# Side-chain changes in a minibinder against a BON domain-containing protein

The surface covered by the binder is a helical face and its neighbouring loops on a BON domain-containing protein from unclassified Armatimonadota. A strip of aliphatic side chains runs along it, with charged residues at either end.

Target sequence, possibly one domain of the protein: MSIRNQVLAAVIRDRLLEDGRIAALAIDVSCADGFVRLVGNVDTAEQRDLAVELITGMVGVRNVEEELLVREAAMAARAESSRGGLAAA

Starting binder, 90 residues: EEIPISIKEFKLIIKFIAKNGSNSIKMFQYDNGLKIIINDDGKDYYFYYDKDKQKLKVGGKASEDSRILLQLLPKLFRYLLRRERRRKQR

Initially, the binder's helix 2 lies along the target from R4 to L17, while its helix 1 and strand 3 meet target S2, I3 and Q6. All structures and binding changes described here are computed by a predictive model, not measured. Each mutant is compared with the parent sequence, the best design up to that point, and changes always refer to the binder.

## The margins of the helical face

In the presence of Y79Q, predicted binding to the target is diminished. In the parent sequence, this helix 2 tyrosine rests against target A10, R13 and D14, whereas the mutant cannot be placed reliably on the target. Glutamine probably lacks the broad, flat surface needed to span these residues, and Y79 is retained.

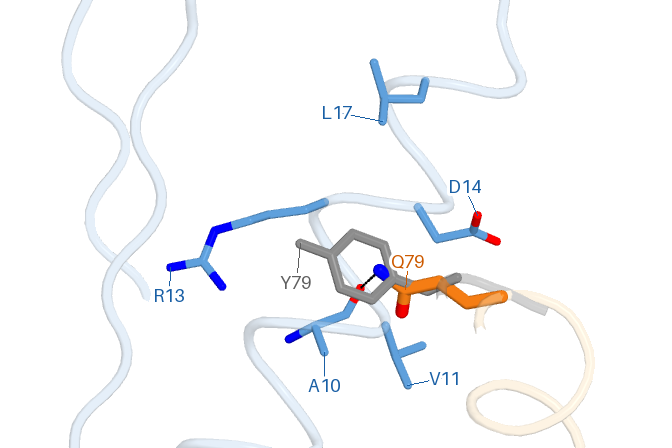
Y79Q beside target A10, V11, R13, D14 and L17, with the old side chain gray, the new one orange and target residues blue. Each close-up shows one of several predicted models, with close polar atoms joined by dashes; the text goes by what most predictions agree on, which may be fewer bonds.

With N20S, the modelled hold on the target is essentially unchanged. The helix 1 asparagine forms a backbone hydrogen bond with target Q6, while the shorter serine only grazes Q6 and I3. That bond therefore seems to contribute little, and the parent sequence stands.

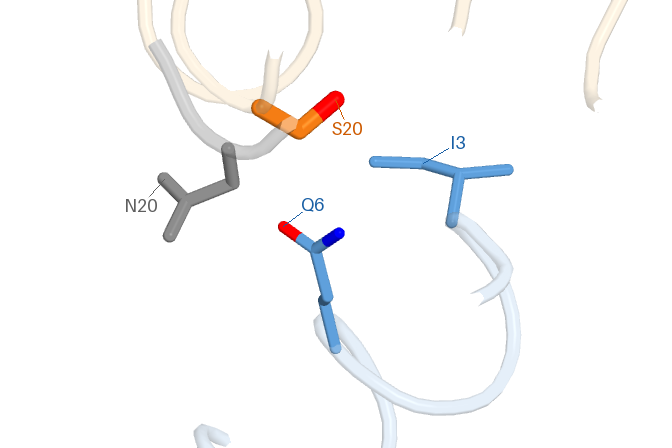
N20S beside target I3 and Q6.

The paired changes Q29E and K75G are predicted to tighten the binder's hold. Position 29, in strand 2, has no persistent target contact in either form. In helix 2, K75 lies against target V11, whereas glycine only brushes V11 and D14. Binder R82 gains packing against target E18, and binder I68 loses it against target V59 and G60. Removing a bulky lysine may let the helix settle differently, although the two changes cannot be separated. Both enter the parent sequence.

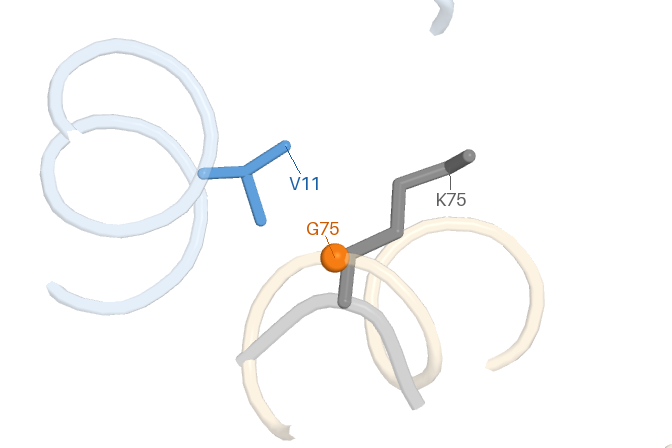
K75G beside target V11.

## Helix 2 and the adjoining strands

L76M together with R78S, both in helix 2, is computed to destabilize binding. Methionine keeps the leucine's contact with target V7, while serine replaces a salt bridge to target D14 with a hydrogen bond. Elsewhere, binder L69 gains contact with target I3 and binder Y45 hydrogen-bonds to target R4, but binder K43 brings a like charge near that arginine. This mutant alone cannot apportion the loss, and neither change is kept.

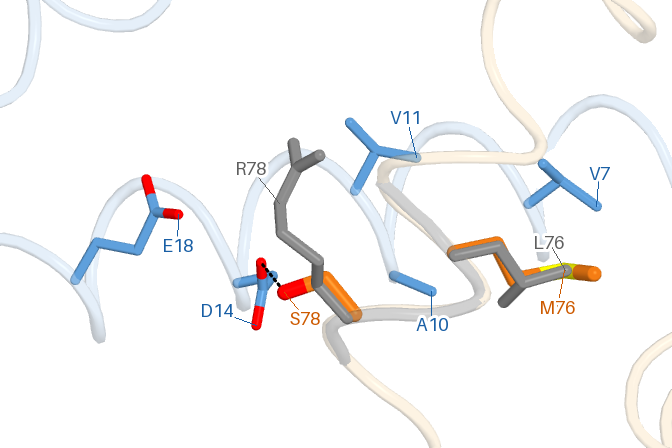
L76M and R78S beside target V7, A10, V11, D14 and E18.

The triple mutant D65N, L69Q and R82S shows a large loss in predicted affinity. These helix 2 positions normally supply a salt bridge to target R4, packing on target V7, and a salt bridge to target D14 with packing on L17 and E18, respectively. No dependable complex emerges. Removing two charge pairs while making a hydrophobic contact polar plausibly weakens much of the helix's grip, and the mutant is discarded.

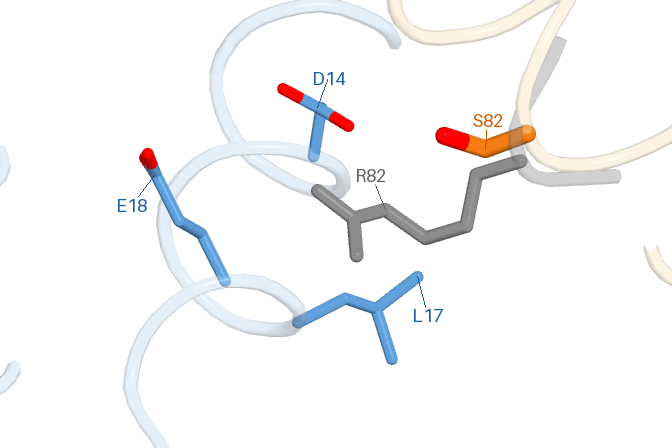
R82S, laid onto the parent's pose, beside target D14, L17 and E18.

According to the model, L76M alone probably impairs recognition of the target. Both side chains touch target V7, so the contacts do not explain the loss, though branched leucine may fit better than flexible methionine. This change could suffice to explain the earlier result with R78S. L76 stays.

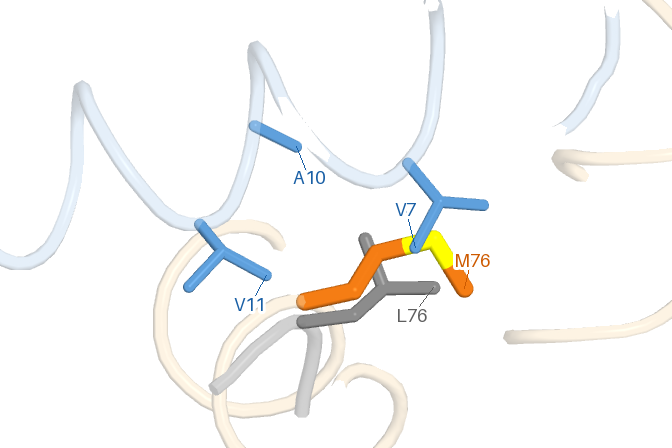
L76M beside target V7, A10 and V11.

When F16L and D40Y are both present, binding appears diminished in the prediction. F16, in helix 1, only skims target I3, V7 and A10. D40, in strand 3, sits against target S2 and I3 and hydrogen-bonds to the I3 backbone. The mutant's position on the target is uncertain. A bulky tyrosine may be unable to reproduce that close polar fit, but F16L could also contribute. Neither is adopted.

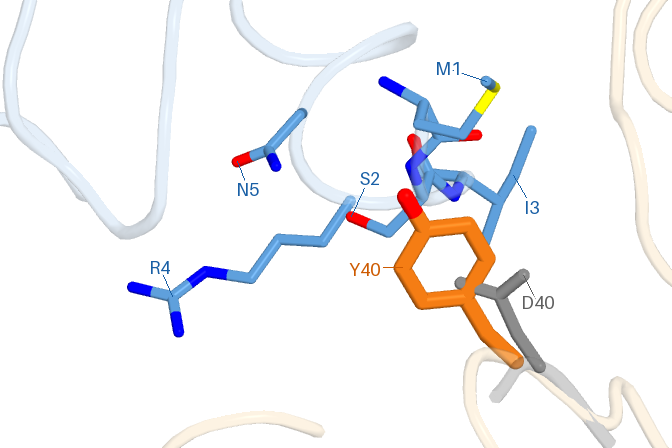
D40Y, laid onto the parent's pose, beside target M1, S2, I3, R4 and N5.

With K55R and R78K, the binder's predicted hold stays about the same. Position 55, in strand 5, makes no lasting target contact with either residue. At position 78, the salt bridge moves from target D14 to E18, suggesting that one acidic partner serves about as well as the other. The parent sequence is left as it is.

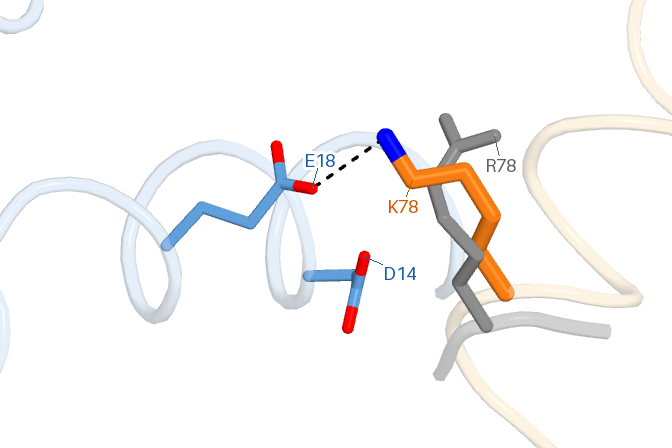
R78K beside target D14 and E18.

The combined effect of N20W, L76F and Y79K is a much looser modelled hold. In the parent sequence, N20 lightly touches target I3 and Q6, L76 meets V7, and Y79 spans A10, R13 and D14. The mutant has no well-defined binding mode and is dropped. The new rings may crowd the interface, while lysine removes the tyrosine's flat surface and may bring positive charge near target R13.

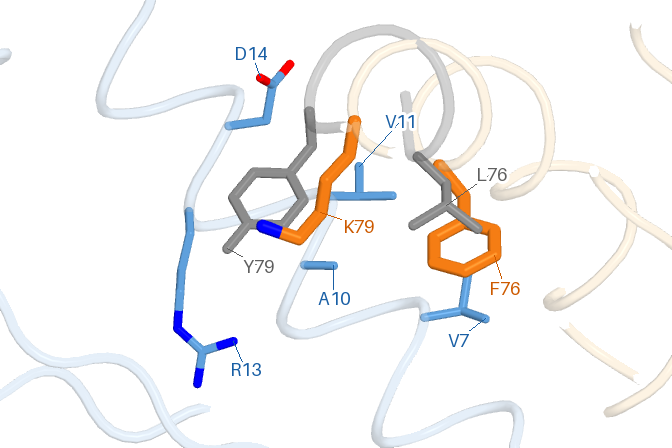
L76F and Y79K beside target V7, A10, V11, R13 and D14.

Together, D40Y, L76F and R82Y are predicted to be strongly destabilizing for binding. They replace the partners of the target's I3 backbone, V7 and D14, and no trustworthy arrangement is found. Tyrosine cannot preserve the salt bridge from R82, and the added rings may be hard to accommodate. Individual contributions remain unresolved, and none is kept.

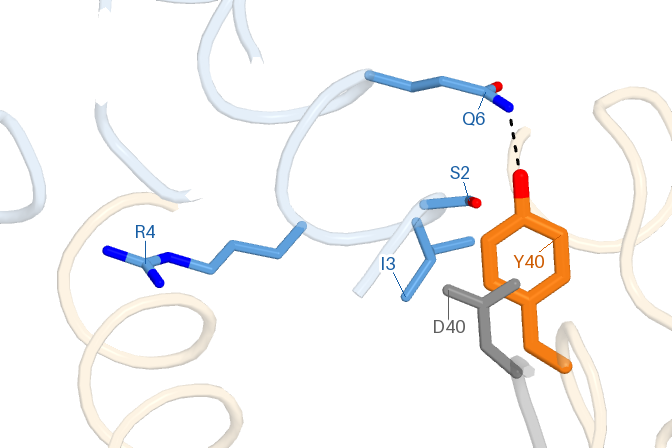
D40Y beside target S2, I3, R4 and Q6.

## The two ends of the site

Mutant R86M shows a gain in predicted affinity. Near the end of helix 2, both arginine and methionine make only glancing contact with target L17. An uncharged side chain may suit this leucine better, but the contacts offer no clear explanation. M86 joins the parent sequence.

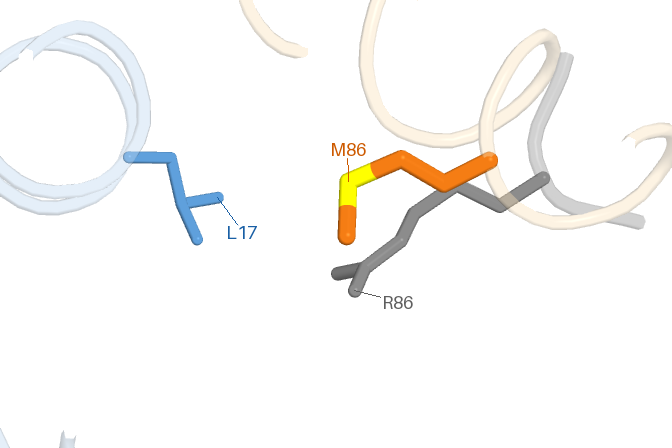
R86M beside target L17.

By the model's estimate, D40T, D65G and L69I together probably impair recognition. T40 still lies against target S2 and I3, but its hydrogen bond moves from the I3 backbone to that of M1. G65 gives up the salt bridge to target R4, and I69 meets R4 instead of V7. New hydrogen bonds, from binder N23 to target Q6 and binder D41 to the target's M1 and S2 backbone, apparently do not compensate. The changes are set aside.

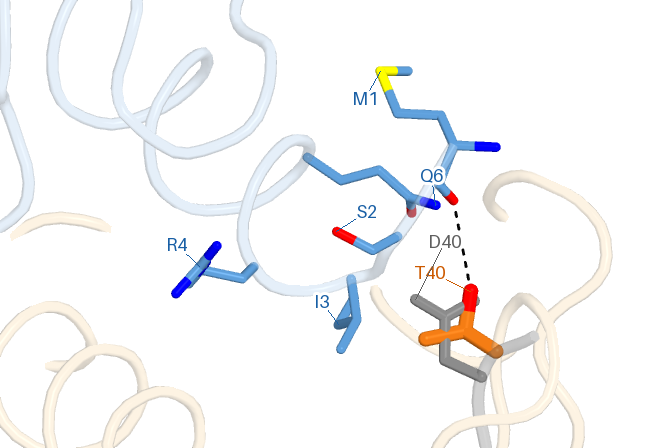
D40T beside target M1, S2, I3, R4 and Q6.

In the presence of L69M, computed binding is enhanced. Leucine contacts target V7, whereas the longer methionine reaches both V7 and R4, presumably using the arginine's aliphatic stem. Binder D40 gains backbone hydrogen bonds with R4, and binder F16 now packs against target I3. Binder Y45 loses contact with I3, and the salt bridge from binder D65 to R4 disappears, so that pair seems dispensable here. M69 is carried forward.

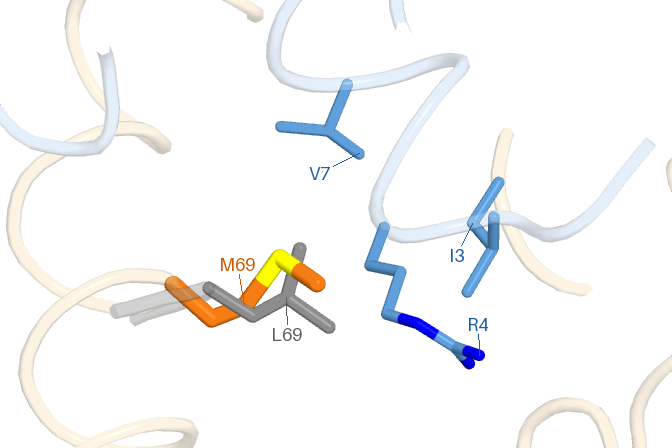
L69M beside target I3, R4 and V7.

## Around the aliphatic strip

With L76M on this updated parent sequence, the predicted hold loosens sharply. Methionine touches target A10 as well as V7, and binder Y79 reaches target L17, but binder M69 loses V7. The two methionines may compete for space around the valine, showing how added contacts can accompany a poorer fit. Leucine is again retained.

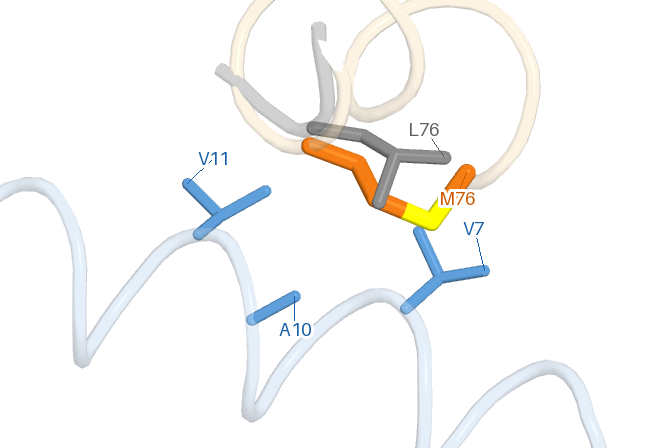
L76M beside target V7, A10 and V11.

The joint effect of I25V, G59L and R78S is a tighter predicted hold. In strand 2, V25 just reaches target I3, where isoleucine had no stable contact. Binder loop position 59 has no regular target partner in either form. S78 exchanges the salt bridge to target D14 for a hydrogen bond. Binder I68 regains target G60, while binder F16 and Y45 lose packing on target I3 and R4, respectively. No single change can be credited, but position 78 apparently needs no positive charge. All three are adopted.

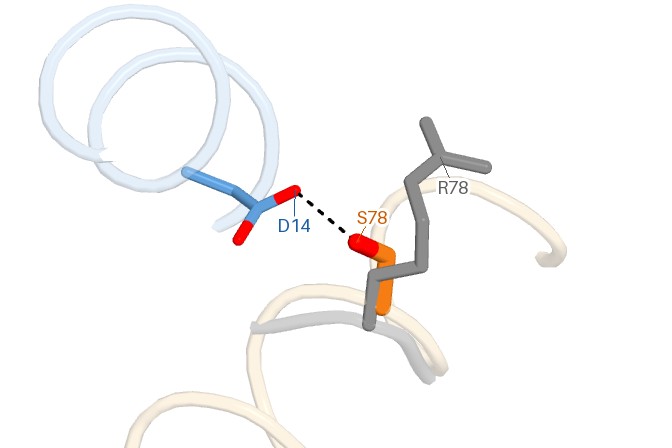
R78S beside target D14.

L72F is computed to destabilize binding severely. This helix 2 leucine nests among target V7, L8, V11 and V59, joining the target's helix to its adjacent loop. With phenylalanine, the model cannot settle on a complex. The rigid, larger ring probably overfills a space suited to leucine, so L72 remains.

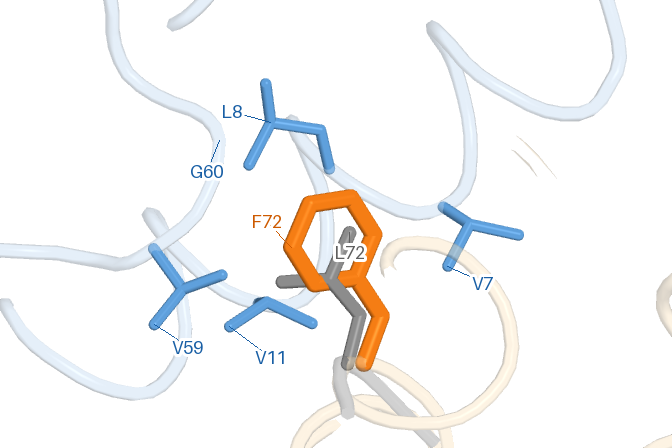
L72F beside target V7, L8, V11, V59 and G60.

Mutant M69G shows a large drop in expected affinity. Methionine bridges target R4 and V7, and the glycine mutant has no reliable placement. Removing the side chain likely leaves a gap and may also weaken helix 2. M69 is kept.

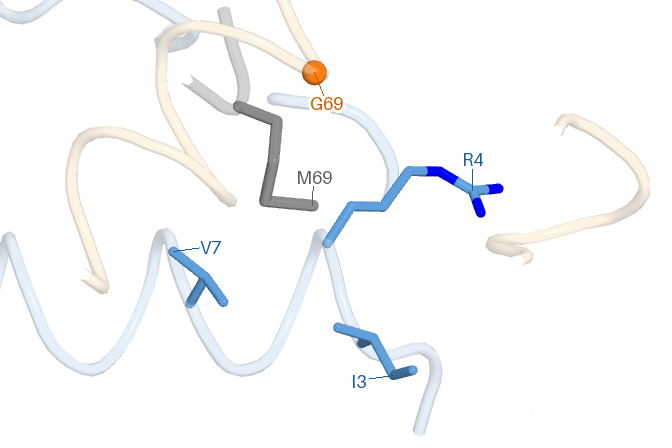
M69G, laid onto the parent's pose, beside target I3, R4 and V7.

In the model, I38F probably impairs recognition of the target. In strand 3, phenylalanine turns a marginal contact with target I3 into full packing. Binder F16 gains target V7, and binder D65 recovers its salt bridge to target R4. However, binder D40 loses its salt bridge and a backbone hydrogen bond with R4, and binder D41 approaches the like-charged target D33. The ring may push the strand out of its favourable position, and I38 stays.

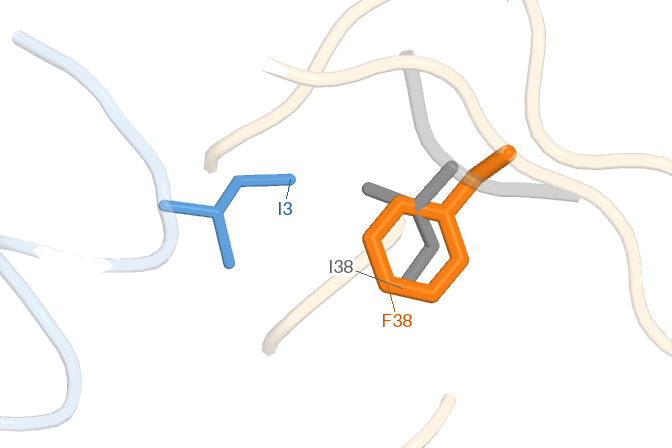
I38F beside target I3.

## What the target surface asks of a binder

The best design carries I25V, Q29E, G59L, L69M, K75G, R78S and R86M. It has a confidently modelled interface and is predicted to bind far better than the starting design.

Final sequence: EEIPISIKEFKLIIKFIAKNGSNSVKMFEYDNGLKIIINDDGKDYYFYYDKDKQKLKVLGKASEDSRIMLQLLPGLFSYLLRRERMRKQR

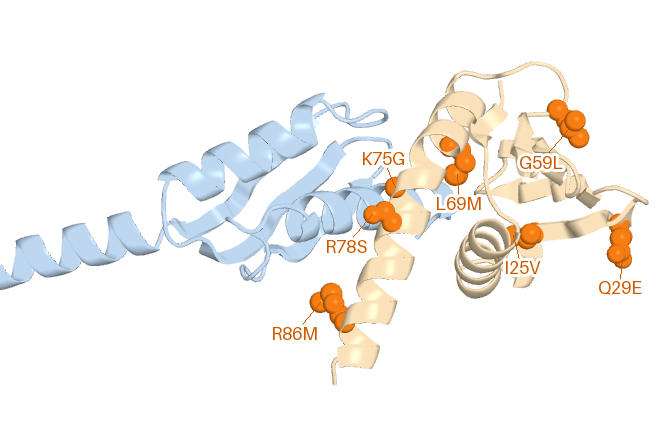
The final complex, with the target pale blue, the binder pale orange and side chains that differ from the start as orange spheres.

The predictions favor closely fitted aliphatic side chains over target V7, L8, V11 and V59: leucine at binder positions 72 and 76, and methionine at 69, where it also reaches target R4. They favor tyrosine at 79, across target A10, R13 and D14, and methionine over arginine at 86, near target L17.

The favored design also matches the charged ends of the site. Binder D40 pairs with target R4 and hydrogen-bonds to the nearby backbone, while binder R82 pairs with target D14, although both positions were only changed alongside others. Binder positions 20 and 78 appear more tolerant, accepting a small polar serine.

The predictions argue against phenylalanine at binder positions 38 and 72, methionine at 76, glycine at 69 and glutamine at 79. Across this surface, they favor side chains that preserve the fit of their neighbours over those that merely add bulk or contacts.